The target was a cupin from Halanaerobium: MNIFESDEKGYKMIFSNQRWGVGYKNFSPEQSLVWQRHFESDEGFILLSGECCLLTKDGEKIELTWLEKGKFYLVKRNEWHFNLMFKDAEIFIVENNDVDDSNTENIKLKEREVNYLKQNNKVLKLISEIS

The starting design was a 70-residue minibinder: VEEIDPSTPEIAYRFYEILKELQEEVARRAEEADLSPEEAARLERYIPEVLRALDRFMRAVLEEEEEERR

A model of the two together, with the target as the first chain:
């Protein structure tokens, strides 16, 4: 078994029990700028290596959280979020086993949101390298 | 996103438990040669670091609750 062979989006569920799963995520040039929220479950994010930015929003206010090793980050149900994976990034994600399209919503970032993010030079460079 | 939240101890405990289960599964698969040596080594390094981070998080929440009672 190769637990570090992620799919085209850089993700693989590597372990699960009857309720929760642990996913591994790394860089993909096909990562997309899409807000996601889960209606019924919280989601935990843990930096293993490299750089990853976790983005969240509440209404029109966007927060950039640069993950740090040794810290645990929680996104609550119904919170809009996505992460930007830099080329060396590796993270674990802990989430419910029953997350699927029926309890998840995805919305593309608006043009003004993308332009806001591009004001950060590291984010601008990463966005130019992904589809 | 919240690094610390009063409702979080229960969720952090759940995440701690599944990572412990993962740690046990990694050990089992390594004994059975179901993981490559490289895969096992990476997981054996990552998982304890994550468990320590969760333990620190849970302790910080408990200390904050105790200070608020005073």
């Amino acid at each position: 078994m190769n637990i570090f062979e992620s799919d085209e989006k850089g993700y693989k569920m590597i372990f699960s029990n009857q309720r929760w799963g642990v996913g591994y995520k790394n860089f993909s040039p096909e990562q997309s700028l899409v807000w996601q929220r889960h209606f019924e479950s919280d989601e935990g994010f843990i930096l293993l290596s490299g750089e990853c930015c976790l983005l969240t929003k509440d209404g029109e206010k966007i927060e950039l959280t640069w993950l740090e090793k040794g810290k645990f980050y929680l996104v609550k149900r119904n919170e809009w979020h996505f992460n930007l994976m830099f080329k060396d990034a590796e993270i674990f994600i802990v989430e419910n086993n029953d997350v699927d399209d029926s309890n998840t919503e995805n919305i593309k970032l608006k043009e003004r949101e993308v332009n806001y993010l591009k004001q950060n030079n590291k984010v601008l460079k990463l966005i130019s390298e992904i589809s | 996103v919240e690094e610390i939240d009063p409702s979080t101890p229960e969720i952090a405990y759940r995440f701690y438990e599944i990572l412990k289960e993962l740690q046990e599964e990694v050990a089992r698969r390594a004994e059975e040669a179901d993981l490559s040596p490289e895969e096992a080594a990476r997981l054996e390094r990552y998982i304890p670091e994550v468990l320590r981070a969760l333990d620190r998080f849970m302790r910080a929440v408990l200390e904050e609750e105790e200070e608020e009672r005073r």

The site was a largely hydrophobic stretch of target strands, including Phe15, Val22, Ile46, Phe92 and Val94, with Glu90 offering a charge and loops supplying Ile3, Phe4 and Phe72. The binder covered it with two helices and an N-terminal loop. All structures and effects on binding were computed, not measured.

Trial 1 made Ile11Tyr/Ile18His/Glu21Ser in helix 1. Binder Ile11 had touched target Asp42 and Leu74, Ile18 lay against target Phe15, Trp20 and Val22, and Glu21 hydrogen-bonded to target Asn17. The calculation strongly disfavored the set. No reliable pose emerged, possibly because polar histidine suited that hydrophobic patch poorly.

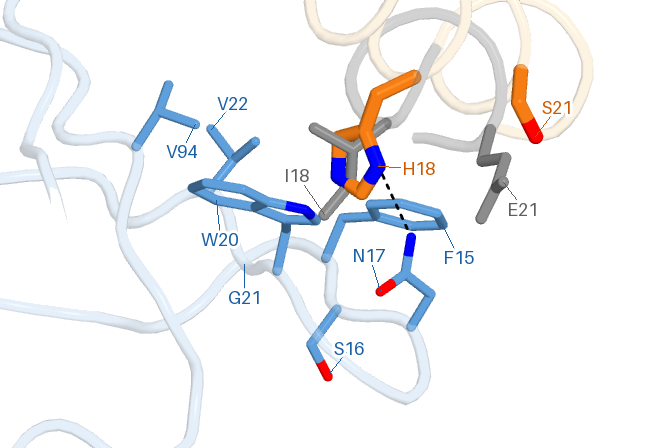
Ile18His and Glu21Ser near target Phe15, Asn17 and Trp20, with old side chains gray, new ones orange and target residues blue. Each close-up shows one of several predicted models, with close polar atoms joined by dashes; the text goes by what most predictions agree on, which may be fewer bonds.

Trial 2, Arg14Lys/Arg42Leu, changed an arginine resting on target Trp20 and another, in helix 2, that hydrogen-bonded to target Tyr24 and salt-bridged to Glu90. It was predicted to bind worse. Lysine kept its contact, but leucine met only target Ile3, suggesting that the lost polar bonds mattered.

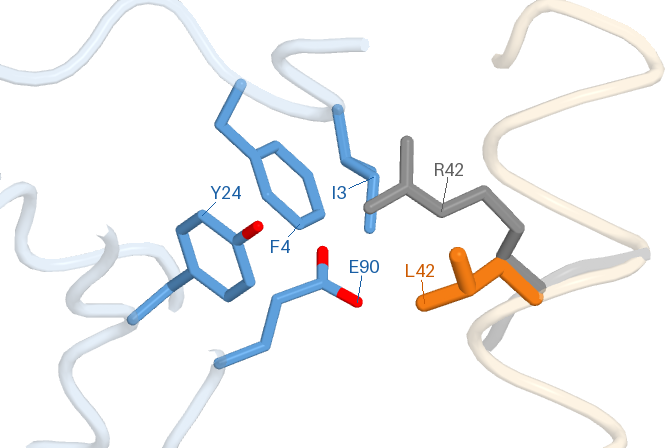
Arg42Leu beside target Ile3, Tyr24 and Glu90.

Trial 3, Arg14Phe/Arg42Ile/Arg56Gln, replaced both arginines and a third that bonded to the backbone of target Gly70. This was a much poorer predicted binder. The hydrophobic replacements still packed, but the arginines' polar bonds vanished and binder Ile18 lost packing, perhaps compounding the cost.

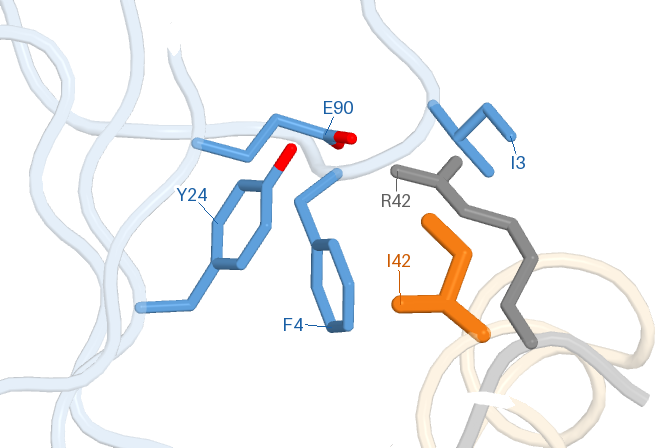
Arg42Ile beside target Ile3, Phe4 and Glu90.

In trial 4, Arg29Val/Arg42Asp altered a contact with target Met1 and reversed the charge facing target Glu90. The pair was predicted to be very harmful. The binder could not be placed reliably; repulsion between the carboxylates was a plausible cause.

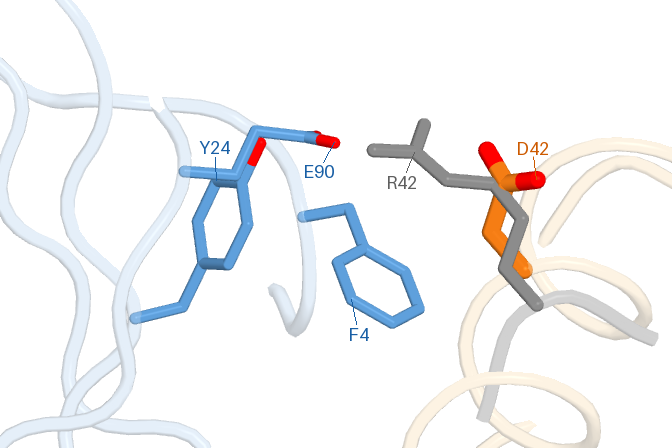
Arg42Asp with target Phe4, Tyr24 and Glu90.

Trial 5 made Leu43Met/Val50Ala in helix 2, where leucine had touched target Ile3 and Phe4, and valine target Ile46. Strongly favored by the calculation, it became the incumbent. Both new residues kept those contacts and reached target Phe92, as did binder Tyr46 and Ile47. A flexible methionine and a smaller alanine may together have let the helix settle against that ring.

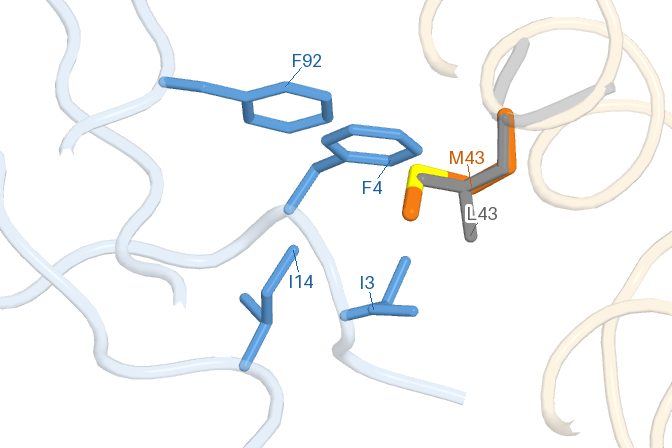
Leu43Met among target Ile3, Phe4 and Phe92.

Trial 6 made Phe15Leu/Leu19Met/Leu22Tyr. Binder Phe15 had lain against target Trp20, Phe72 and Val94, and both leucines against target Val22. Predicted binding was much worse. With no dependable pose, disruption of helix 1's hydrophobic fit could only be inferred.

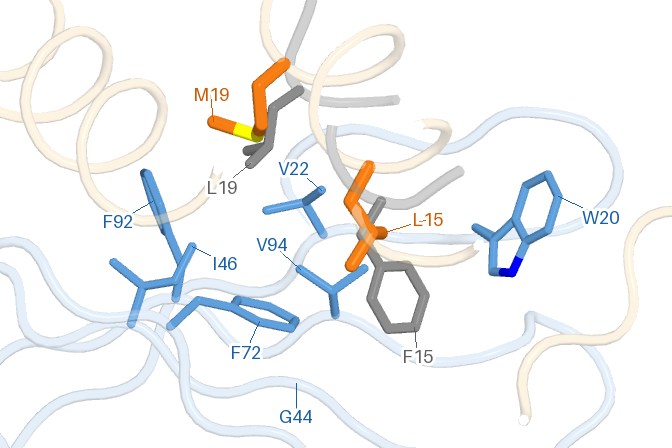
Phe15Leu and Leu19Met near target Val22, Phe72 and Val94.

Trial 7, Arg29His/Arg56Tyr, replaced arginines that grazed target Met1 and Ile3 and bonded to target Gly70, respectively. The calculation disfavored it. Histidine met target Phe15, tyrosine only brushed Gly70, and binder Glu39 lost its bond to target Ile3. Losing these bonds to the target backbone may have outweighed the new packing.

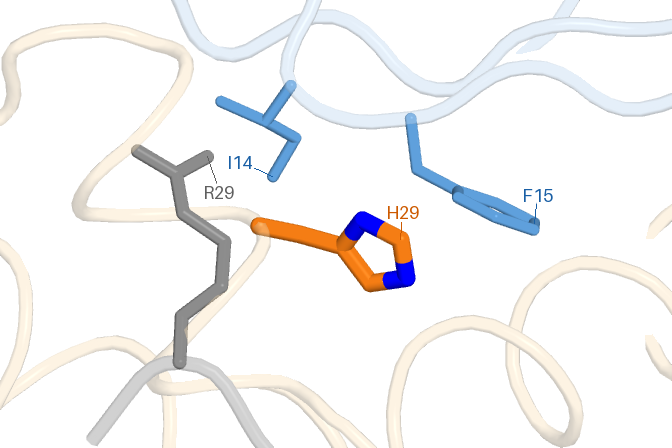
Arg29His near target Ile14 and Phe15, with the old binder laid onto the new pose.

Trial 8 made Arg42Tyr/Tyr46Arg/Leu54Glu, changing both partners of target Glu90 and a leucine on target Phe72. The result was a far poorer predicted binder, without a trustworthy pose. Placing a carboxylate against an aromatic ring may have added to the disturbance around Glu90.

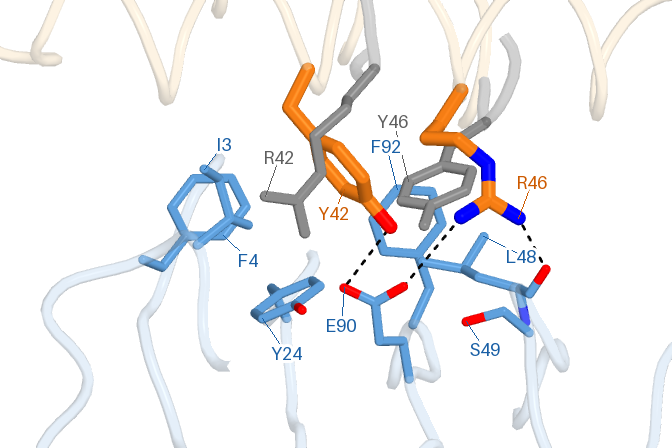
Tyr46Arg and Arg42Tyr near target Phe4, Glu90 and Phe92.

In trial 9, Ser7Gln/Arg14Ala changed a loop residue skimming target Lys76 and the arginine on target Trp20, close to target Arg19. The edits were predicted to be harmless, though not adopted. Glutamine skimmed target Arg77 and alanine still touched Trp20, so a long side chain seemed unnecessary at binder position 14.

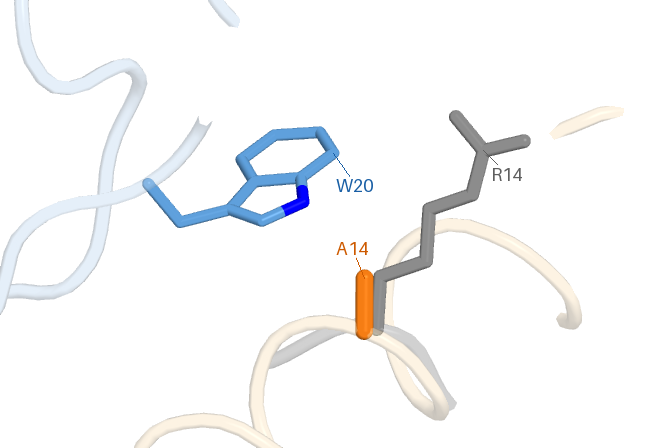
Arg14Ala against target Trp20.

Trial 10, Arg14Lys/Phe57Tyr, changed the same arginine and a helix 2 ring lying on target Phe72 and Leu74. Predicted binding was about the same, and the incumbent stayed. Lysine retained target Trp20 and tyrosine retained Phe72, which apparently sufficed.

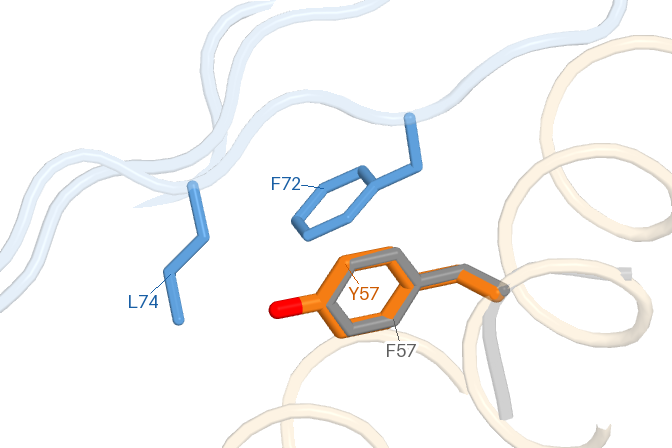
Phe57Tyr beside target Phe72 and Leu74.

Trial 11 made Val1Gly/Ile11Val/Ile18Leu. Binder Val1 had lacked a steady partner, Ile11 touched target Asp42, and Ile18 lay across the target Phe15 and Val22 patch. The design was predicted to bind better and became the incumbent. Glycine's backbone bonded to target Glu40, valine added target Leu74, and leucine reached target Val94 while leaving Ser16 and Asn17. Binder Asp5 also gained a salt bridge to target Arg77. Better hydrophobic matching may have helped, but no edit was isolated.

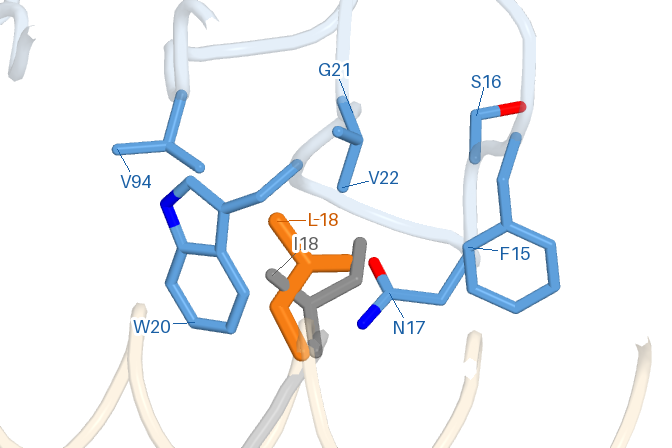
Ile18Leu among target Phe15, Trp20, Val22 and Val94.

Trial 12 made Leu35Phe/Glu39Ser/Leu54Phe. The leucines had touched target Ile3 and Phe72, respectively, while glutamate lay on target Asn2 and Phe4 and bonded to Ile3's backbone. The calculation strongly disfavored it. Binder Phe54 added target Ile46, but Phe35 made no lasting contact, Ser39 only glancing ones, and Asp5 lost its salt bridges. A looser hold on the target's N-terminus probably contributed.

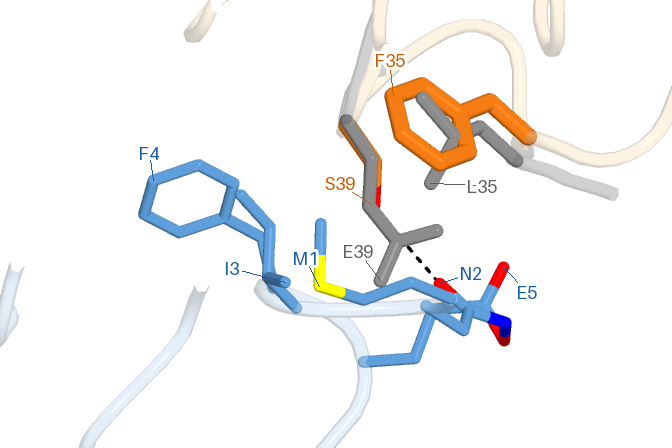
Glu39Ser and Leu35Phe near target Asn2, Ile3 and Phe4.

Trial 13, Phe15Leu/Arg42Phe/Leu54Ile, changed two residues on target Phe72 and the arginine paired with target Glu90. It was predicted to be harmful. All three packed, with binder Phe42 reaching target Phe4 and Phe92, but its position lost the polar bonds and binder Met43 left those rings. The new packing apparently displaced the old.

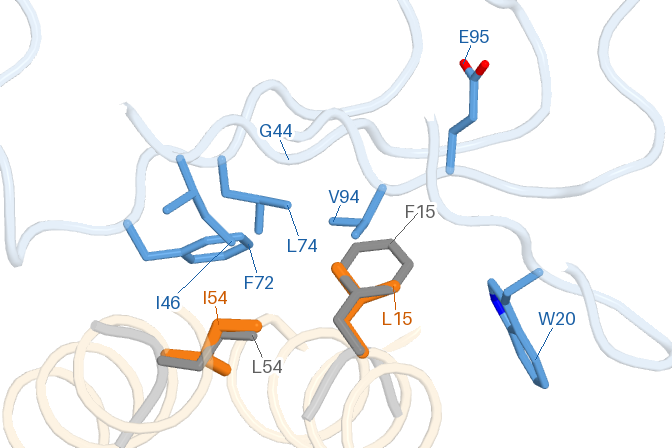
Phe15Leu and Leu54Ile near target Ile46, Phe72 and Val94.

Trial 14 made Glu39Ser/Met43Ile/Ala53Ser along helix 2, at residues touching the target's N-terminus, Phe92 and Gly70–Phe72 loop. Predicted binding fell sharply. Binder Ser39 touched only target Glu5, Ile43 kept only target Phe4, and Ser53 bonded to target Gly70 but left Phe72. The added hydrogen bond seemingly could not repay the lost packing.

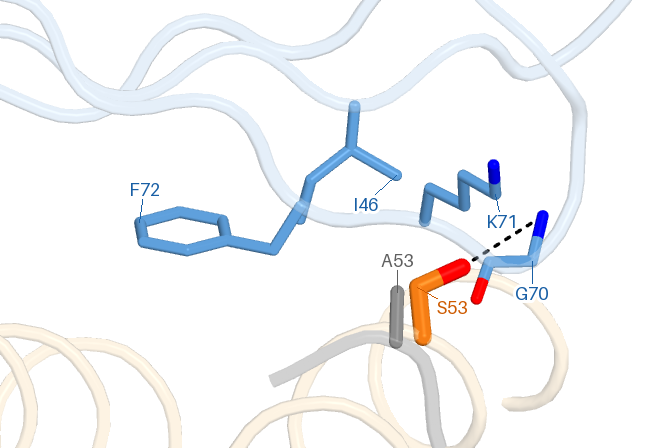
Ala53Ser beside target Gly70, Lys71 and Phe72.

Trial 15, Glu2Ile/Tyr46Arg, replaced an unengaged loop residue and a tyrosine that lay on target Phe4, Leu48 and Phe92 and hydrogen-bonded to Glu90. This was a poorer predicted binder. Isoleucine grazed target Leu74. Arginine salt-bridged to Glu90 but lost Phe4 and approached positively charged target Lys69, probably a poor exchange.

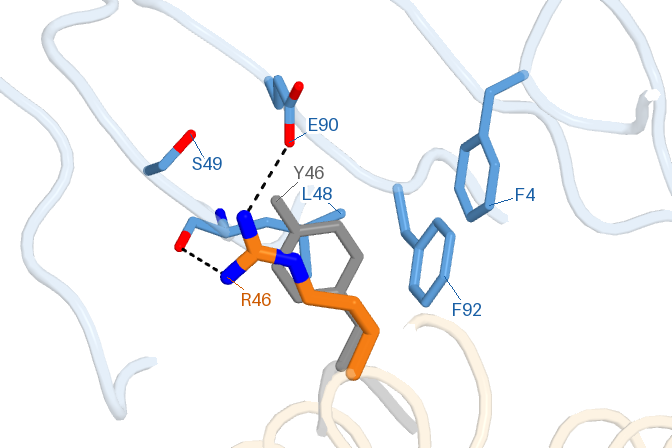
Tyr46Arg among target Phe4, Leu48 and Glu90.

Trial 16, Phe15Met/Tyr46Arg, replaced that tyrosine and the ring lying on target Trp20, Phe72 and Val94. The calculation disfavored the pair. Methionine left Trp20 and reached target Ile46 and Phe92, while arginine again paired with target Glu90 without touching Phe4. Flexible chains may have filled these spaces less well than rings.

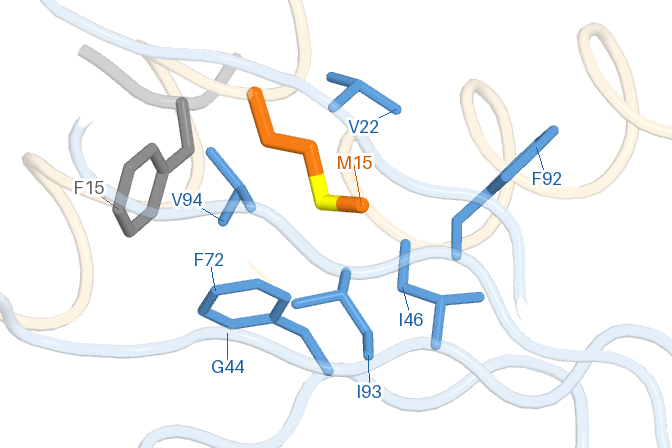
Phe15Met among target Ile46, Phe72, Phe92 and Val94.

In trial 17, Tyr46Arg/Ala53Thr changed the same tyrosine and the alanine against the target's Gly70–Phe72 loop. It was predicted to bind worse. Threonine traded target Phe72 for Ile46, and arginine again formed its salt bridge but missed target Phe4. The recurrence suggested that tyrosine's packing mattered, although Tyr46Arg was never tried alone.

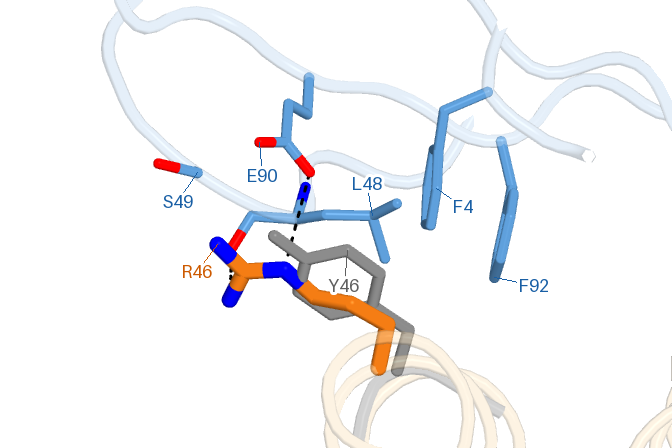
Tyr46Arg with target Leu48, Glu90 and Phe92.

Trial 18, Glu39Ile/Arg42Gln, replaced the side chains bonded to the backbone of target Ile3 and to target Tyr24 and Glu90. The pair was predicted to be harmless, leaving the incumbent in place. Isoleucine packed against target Phe4 and Glu5, and glutamine hydrogen-bonded to Glu90. Packing and a neutral polar bond could apparently stand in for the charged residues.

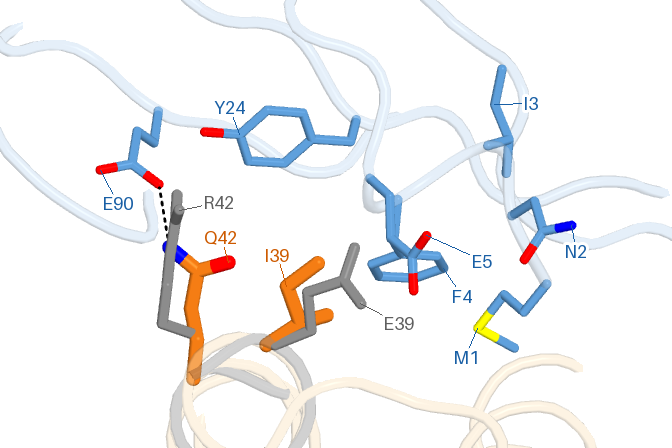
Glu39Ile and Arg42Gln near target Phe4, Glu5 and Glu90.

Trial 19 made Val11Arg/Arg42Tyr/Phe57Val, changing two hydrophobic neighbors of target Leu74 and the arginine at target Glu90. It was predicted to be very harmful. No credible pose remained, so contacts could not explain the result.

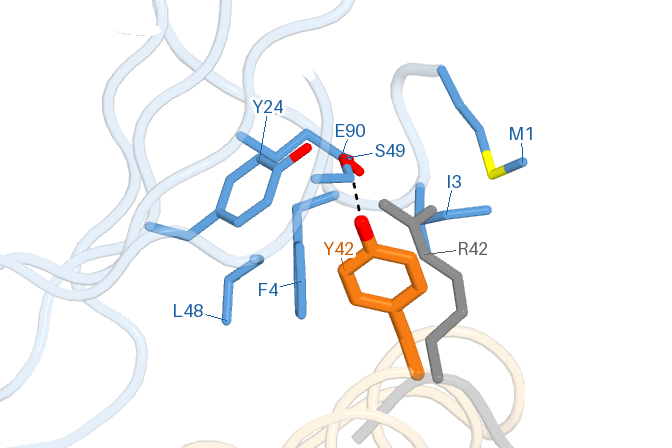
Arg42Tyr near target Phe4, Tyr24 and Glu90.

The best design came from trial 11, carried Val1Gly/Ile11Val/Ile18Leu/Leu43Met/Val50Ala, and was predicted to bind far better than the start: GEEIDPSTPEVAYRFYELLKELQEEVARRAEEADLSPEEAARMERYIPEALRALDRFMRAVLEEEEEERR

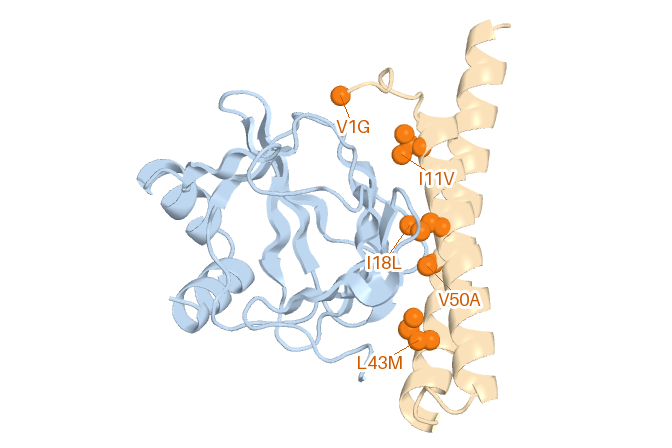
The final complex, with the target pale blue, the binder pale orange and side chains differing from the start as orange spheres.

The predictions favored a closely fitted hydrophobic face. On helix 1, that meant aromatic Phe15 against target Trp20, Phe72 and Val94, supported by aliphatic Val11, Leu18, Leu19 and Leu22. On helix 2, it meant flexible Met43, aromatic Tyr46 and small Ala50 around target Phe92, with Ala53, Leu54 and a ring at 57 against target Phe72.

At the rim, the calculation favored a hydrogen-bond donor for target Glu90 at binder position 42, either arginine or glutamine, and enough side chain at 39 to pack on target Phe4. Binder position 14 tolerated alanine or lysine. Disfavored designs included those with hydrophobic, aromatic or acidic residues at binder position 42, arginine at 46, serine at 39, larger residues at 53, no ring at 15, or no arginine at 56. These edits always came with others, so each individual warning remained an inference.